# Designing a nanobody against a YARHG domain-containing protein

The target is a YARHG domain-containing protein from an unclassified Clostridium, possibly just one domain of it.

Target sequence: MAENTNTQDDYYIFPDSDSRYYTEDELRMCADEELRLGRNEIYARHGYIFGSADLNSYFQSMNWYHGYLTADQFDDSVLNEYERANLDMIKREEEWRK

Starting nanobody: EVQLQASGGGLVQAGGSLRLSCAASRSIANAIASGWYRQAPGKQRELVASIFFMDIKDYPDSVKGRFAISRDNAENTVYLQMNSLKPEDTAVYYCNTRRSITDQFWGQGTQVTVSS

Predicted structure:
Amino acid sequence: MAENTNTQDDYYIFPDSDSRYYTEDELRMCADEELRLGRNEIYARHGYIFGSADLNSYFQSMNWYHGYLTADQFDDSVLNEYERANLDMIKREEEWRK
Amino acid sequence: EVQLQASGGGLVQAGGSLRLSCAASRSIANAIASGWYRQAPGKQRELVASIFFMDIKDYPDSVKGRFAISRDNAENTVYLQMNSLKPEDTAVYYCNTRRSITDQFWGQGTQVTVSS
């Protein structure tokens, strides 16, 4: 039976951001919006609730997303070493493009 | 597995237009992104257009206003309309579709040559 792909769990930009280091070369190949949404996806996977309307709308459309932590409740200690490194790499790439 | 075939390249005078096509061997409706990239001799491959699900489109400044990406899900095809072409647009153009950074497919290149 065919799956409904509009709301399926396979819409991760960075599905392995918690288990491997991304390279500068592969991030350079990403579109600006891919970097922005993918960076925020790392927080979203941990239940972060976004204040921005566009981020909130984007992640609410994902079946895997369940927001339960406001910004003041969120503790960066939930991020592992891969996630922290990948966030830094993505932020550097975004800054390079400015 | 998705197989992509890029076509529509050729030789064109500066100021001219070309339309590239990237036909997919199966549905691309559930891809997170599809895009066009180019590589000139001696340079790194660079993104020139992307289209996300929900038809969010993105372009680098070098082509913004001149290139337009579109998608036809019924034909499983992604298009790149290139207008006001310049000699610096000369490159091999590649299409890409992906469900994520780790699950992506590349087409073979199509040569675009813009003469002055």

Numbering is sequential along each chain, without an antibody scheme. The target's site combines a loop bearing Y11, I13, F14 and P15 with helices where acidic E26, D32, E33 and E34 lie among M29, L37 and Y58. The binder meets it with all three CDR loops and part of its framework.

All structures and binding effects here are computed predictions, not measurements. Each candidate is built on and compared with the reference, the best design so far, and its mutations are kept only if it ranks better.

## I101F

Binder I101, in CDR3, forms a backbone-to-backbone hydrogen bond with target I13 and rests against F14, Y22 and E26. With phenylalanine, the candidate ranks worse. Those contacts persist and target C30 joins them, while binder N30 leaves target T5. The ring may be too bulky here.

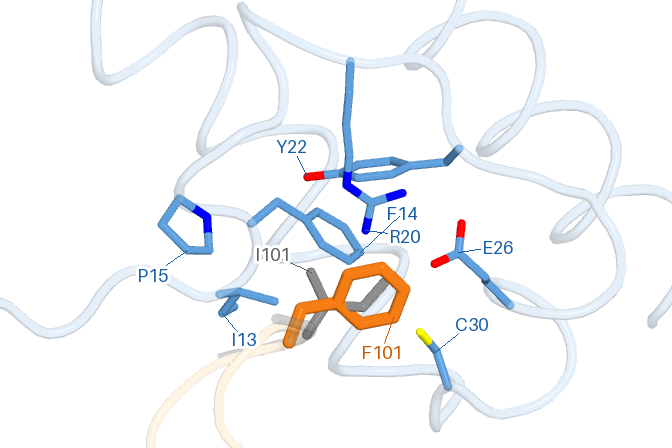
I101F, with the old side chain gray, the new one orange, and target residues, including I13, F14, Y22 and E26, blue. These views use one predicted model apiece and draw its polar contacts as dashes; the text counts only contacts that most of the models share.

## F52K

Lysine replaces binder F52, a CDR2 residue lying against target E33, E34 and L37. The candidate is predicted to bind far worse and has no reliable pose. Despite the nearby acids, this spot probably calls for nonpolar packing.

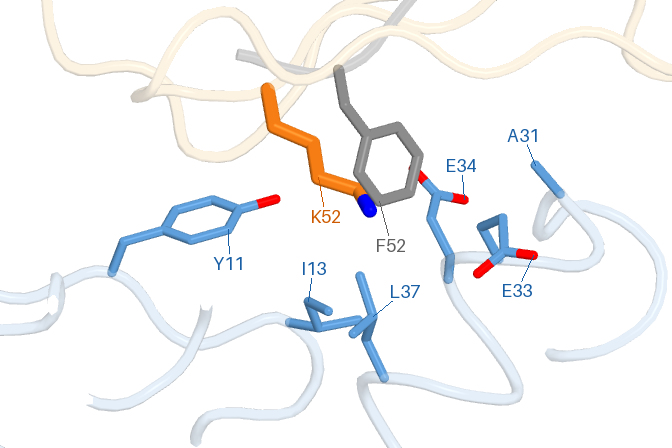
F52K beside target E33, E34 and L37.

## N30T

In CDR1, binder N30 touches target T5. Threonine ranks about the same. It contacts target Y11 instead, including through a backbone hydrogen bond, apparently an even trade.

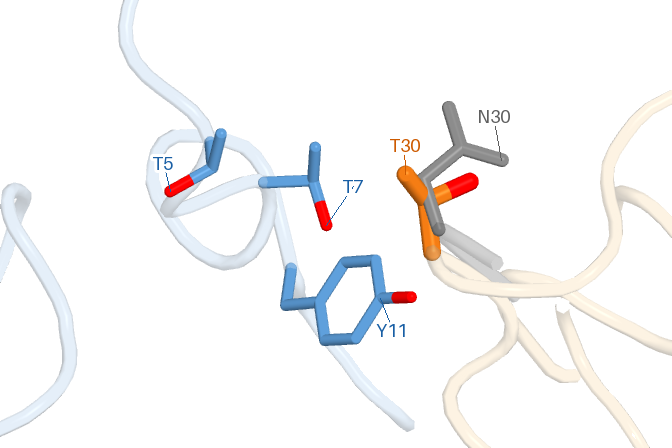
N30T with target T5, T7 and Y11.

## I56V+R98W

Binder I56 in CDR2 grazes target E33, and R98 in CDR3 forms a salt bridge with target E34. This candidate is less likely to bind, by the model. V56 meets target E33 and W98 meets I13 and E34, but the salt bridge disappears, as does binder N30's contact with target T5. Losing the charge pair is a plausible cause, though neither mutation is tested alone.

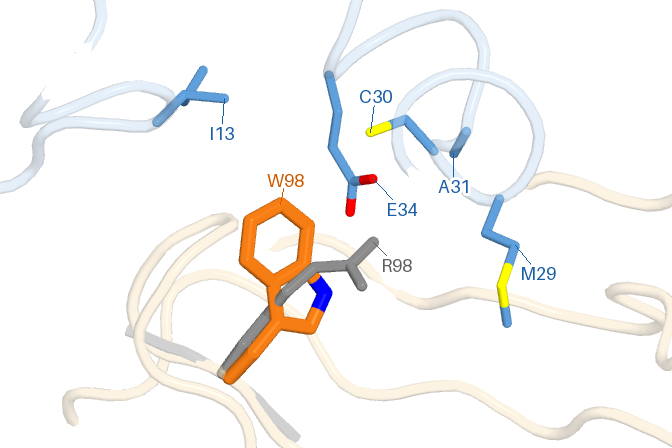
R98W near target I13, M29 and E34.

## I101Y

Tyrosine replaces binder I101, which sits against target F14, Y22 and E26. The candidate ranks far worse and cannot be placed with confidence. As with phenylalanine, crowding seems likely, perhaps compounded by burying a hydroxyl.

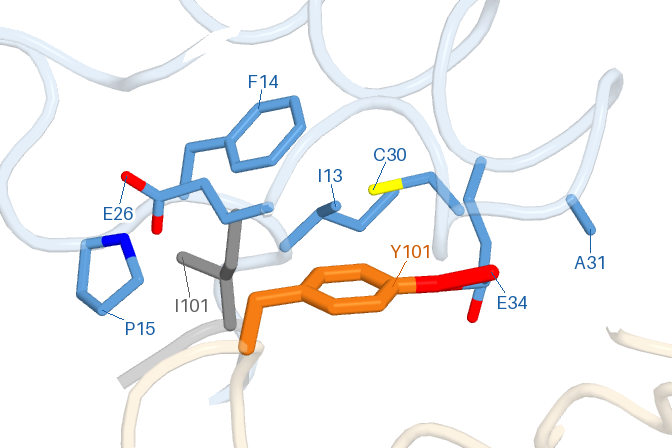
I101Y among target I13, F14 and E26.

## T102R

Binder T102, in CDR3, only brushes target P15, D16 and R20. Arginine leaves the ranking essentially unchanged. It gains a salt bridge to target D16, while binder N30 loses target T5. The cost of desolvating and ordering a long charged side chain may offset the gain.

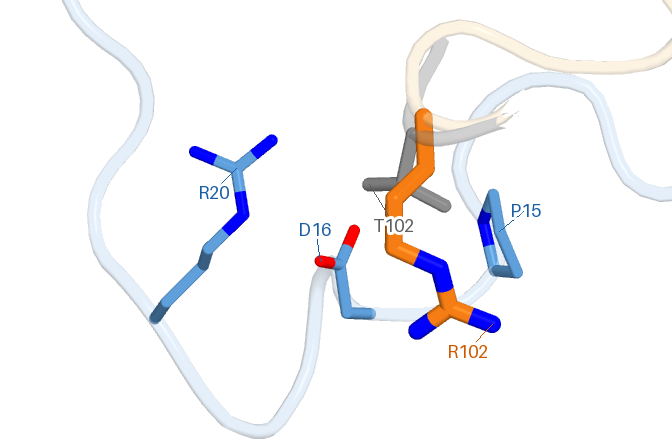
T102R with target P15, D16 and R20.

## S100P

Binder S100, also in CDR3, leans on target P15. With proline, the nanobody is far less likely to bind, by the model, and no dependable pose emerges. Proline restricts the backbone and could disturb the neighboring hydrogen bond between binder I101 and target I13.

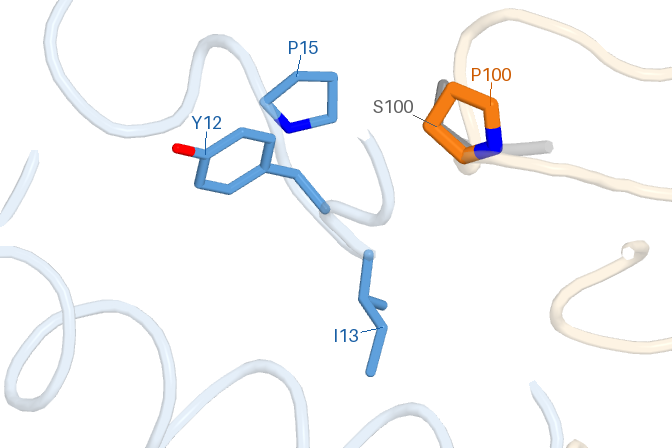
S100P beside target Y12, I13 and P15.

## A31V

The binder's A31, in CDR1, makes only glancing contact with target Y11. Valine ranks better, and this candidate becomes the reference. V31 hardly touches Y11 either, but binder I32 gains target I13 as binder N30 loses target T5. The benefit may be indirect, through the way CDR1 sits.

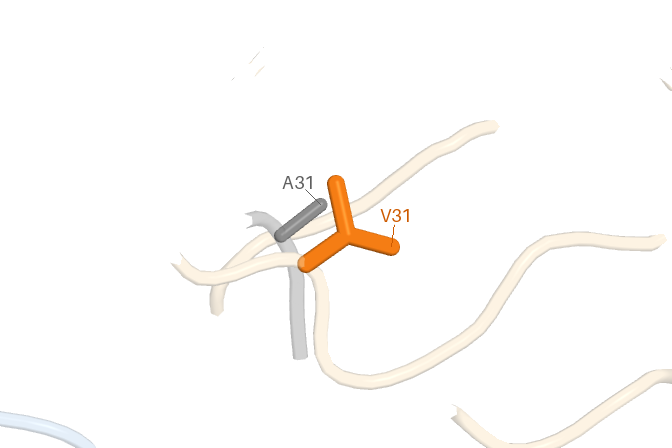
A31V, with no target residue near enough to draw.

## F52Y+I101K

Binder F52 now contacts target E33, E34, L37 and Y58, while I101 holds target I13, F14, Y22 and E26. The double mutant is predicted to bind far worse, with no trustworthy pose. Both mutations bring polar groups into packed positions, so either could be responsible.

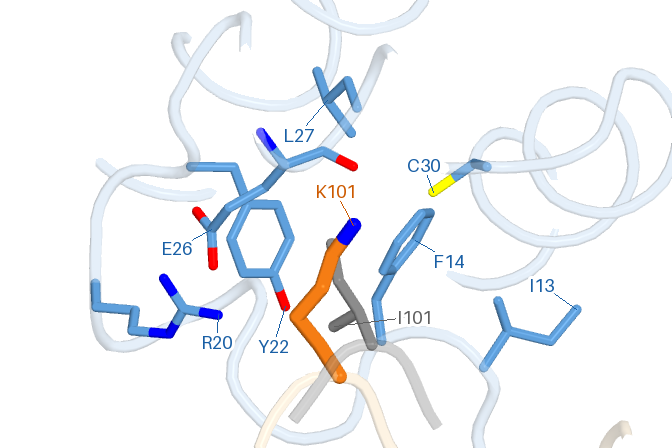
I101K among target F14, Y22 and E26.

## R99F

Binder R99, in CDR3, skims target Y11 and Y12. Phenylalanine ranks worse. It retains only faint contact with Y12, while binder D58 gains a hydrogen bond to the backbone of target E33. These contacts do not explain the decline.

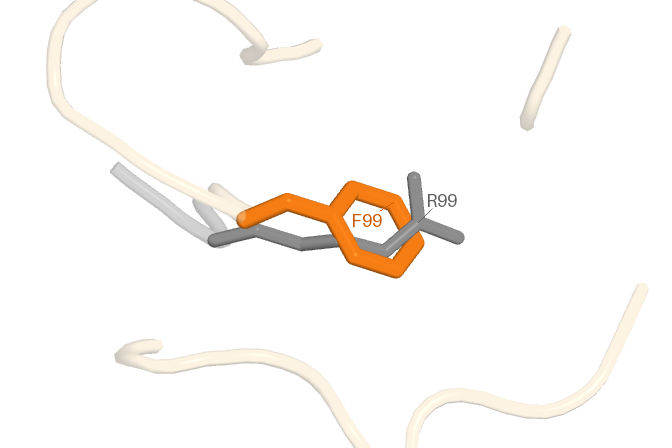
R99F, with no target residue within drawing range.

## D58E

In the current reference, binder D58 of CDR2 sits near the like charge of target D32. With glutamate, the candidate is predicted to bind better and becomes the reference, keeping A31V. E58 lies against target A31, D32 and E33 and hydrogen-bonds to the backbone of the latter two. Its extra methylene probably brings those bonds within easier reach, outweighing repulsion from both acids.

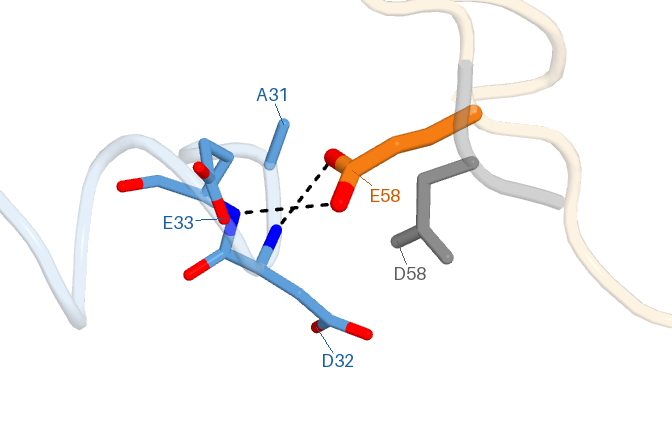
D58E against target A31, D32 and E33.

## S27V

Binder S27, in CDR1, has no lasting contact with the target. The valine candidate is about as likely to bind as the reference, by the model. V27 just grazes target E3, suggesting a peripheral position.

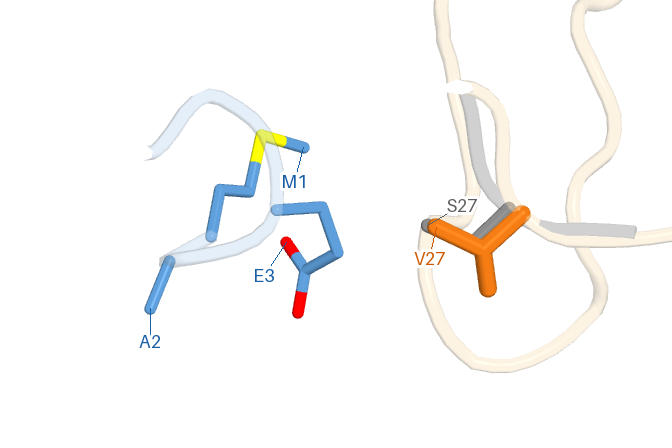
S27V near target M1, A2 and E3.

## R98E+S100G

Binder R98 pairs with target E34, and S100 rests on target P15. Mutated together, they give a candidate that ranks far worse and lacks a reliable pose. Glutamate would likely repel E34, and glycine may loosen CDR3, but their effects cannot be separated.

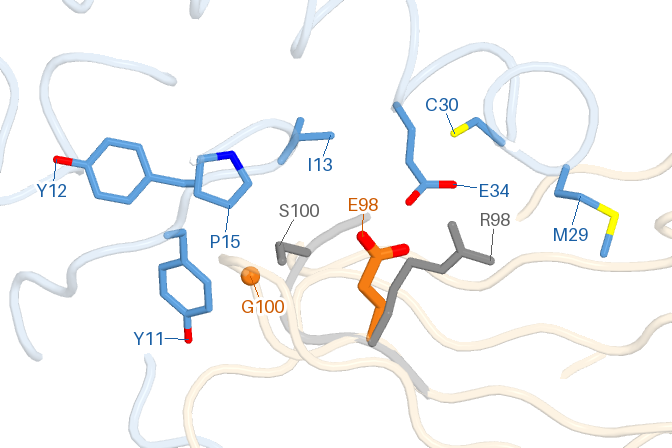
R98E+S100G laid onto the earlier design's pose, with target I13, P15 and E34.

## E58Y

Tyrosine replaces binder E58, which touches target A31 and bonds to the backbone of D32 and E33. The candidate is predicted to bind far worse. The ring still meets target A31 and D32, but both hydrogen bonds vanish. They appear to matter more than relief from charge repulsion.

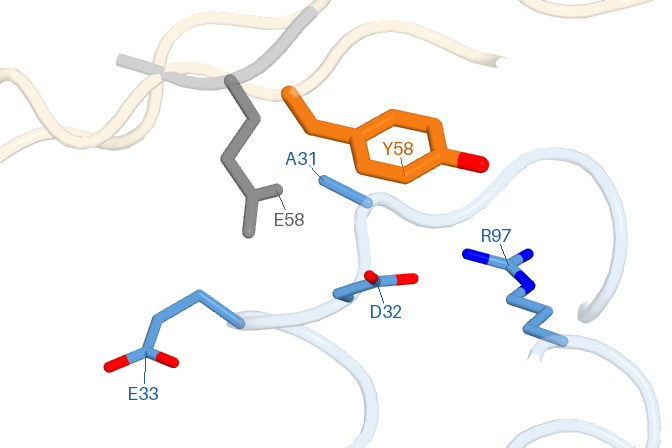
E58Y beside target A31, D32 and E33.

## N30Y+V31K

Binder N30 now rests against target Y11, which V31 touches lightly. This pair of mutations ranks far worse. Neither new residue keeps a steady contact, binder I32 loses target I13, and binder F53 loses target Y11. CDR1 may have shifted, though this candidate alone cannot show which mutation is responsible.

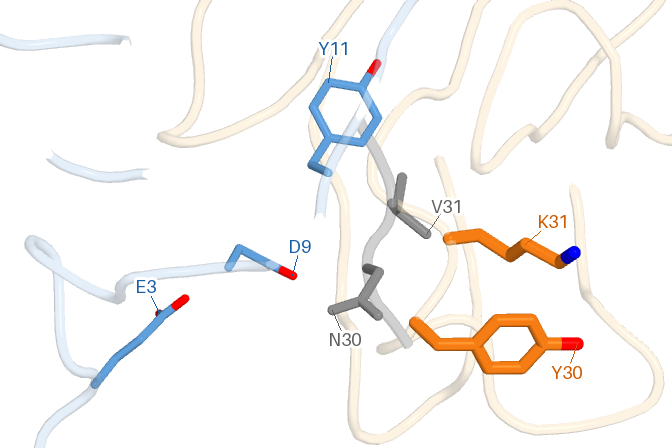
N30Y+V31K with target E3, D9 and Y11.

## F52V

Binder F52 spans target I13, E33, E34 and L37 in this reference. Valine is predicted to bind about equally well. It keeps only E33 and E34, and binder T102 loses hydrogen bonds to target D16 and R20. However, binder A33 gains target E34, and R98 bonds to the backbone of target M29. A smaller nonpolar residue seems tolerable because the interface readjusts.

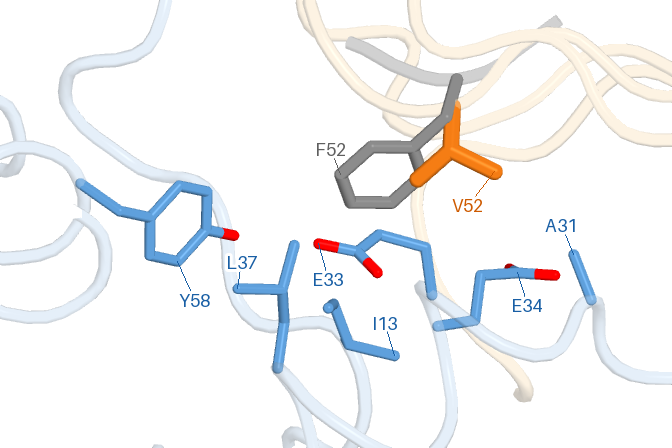
F52V among target I13, E33, E34 and L37.

## N30Y+I56H

Binder N30 contacts target Y11, and I56 contacts target E33. The candidate is more likely to bind, by the model, and both mutations enter the reference. Y30 covers target D9, D10 and Y11, while H56 stays on E33. Binder I32 adds target Y12, and T102 settles against target D16.

Broader CDR1 packing may explain the gain, but neither mutation is isolated. Since Y30 is accommodated here, V31K becomes the likelier culprit in N30Y+V31K.

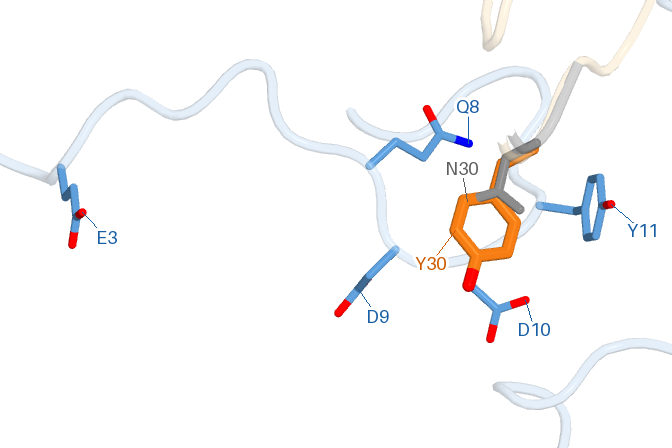
N30Y beside target D9, D10 and Y11.

## Y30A+T102I

Binder Y30 lies across target D9, D10 and Y11, and T102 hydrogen-bonds to target D16 and R20. The candidate ranks worse. A30 retains only target Y11, and I102 touches target P15 and D16 without hydrogen bonds. Binder I32 also loses target Y12, and I101 loses target C30. Reduced packing and the missing hydroxyl could both contribute.

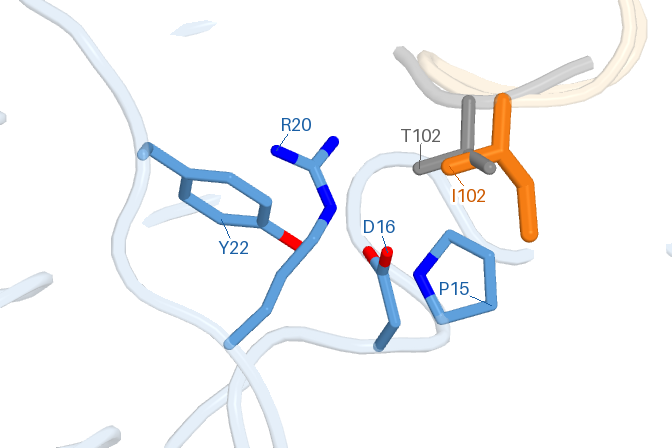
T102I with target P15, D16 and R20.

## The final design

The best design carries N30Y+A31V+I56H+D58E. It ranks far better than the start, and its interface is predicted with confidence.

Final sequence: EVQLQASGGGLVQAGGSLRLSCAASRSIAYVIASGWYRQAPGKQRELVASIFFMDHKEYPDSVKGRFAISRDNAENTVYLQMNSLKPEDTAVYYCNTRRSITDQFWGQGTQVTVSS

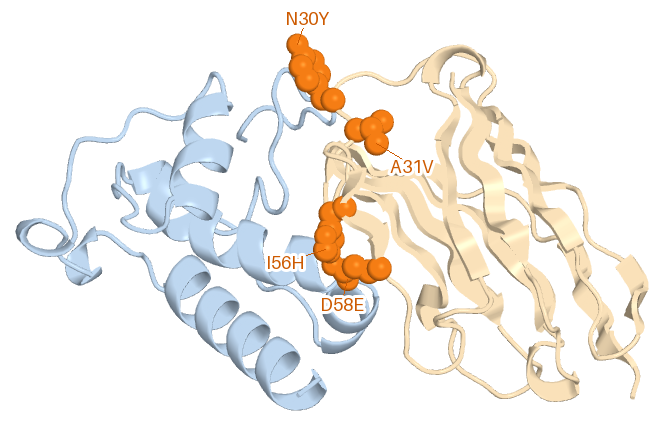
The whole final complex, with the target pale blue, the binder pale orange, and side chains that differ from the start as orange spheres.

## What this target wants from a binder

In CDR3, the predictions favor isoleucine at 101, bonded through its backbone to target I13, and arginine at 98, paired with target E34. Serine suits 100, and a polar side chain at 102 can engage target D16.

In CDR2, they favor a nonpolar residue at 52, either phenylalanine or valine, and glutamate at 58 to reach the backbone of target D32 and E33. In CDR1, they favor valine at 31, and tyrosine at 30 when accompanied by histidine at CDR2 position 56.

Several untested binder residues also carry the modelled interface. I32 and F53 meet target Y11, framework Y37, R45 and W106 surround target M29, and L47 touches target A31.

The predictions disfavor aromatics at binder position 101, lysine at 52, proline at 100, phenylalanine at 99 and tyrosine at 58. Replacing R98 or placing lysine at 31 also looks harmful, though that evidence comes from paired mutations. Acidic as this site is, the predictions reward fit and well-placed hydrogen bonds more than added positive charge.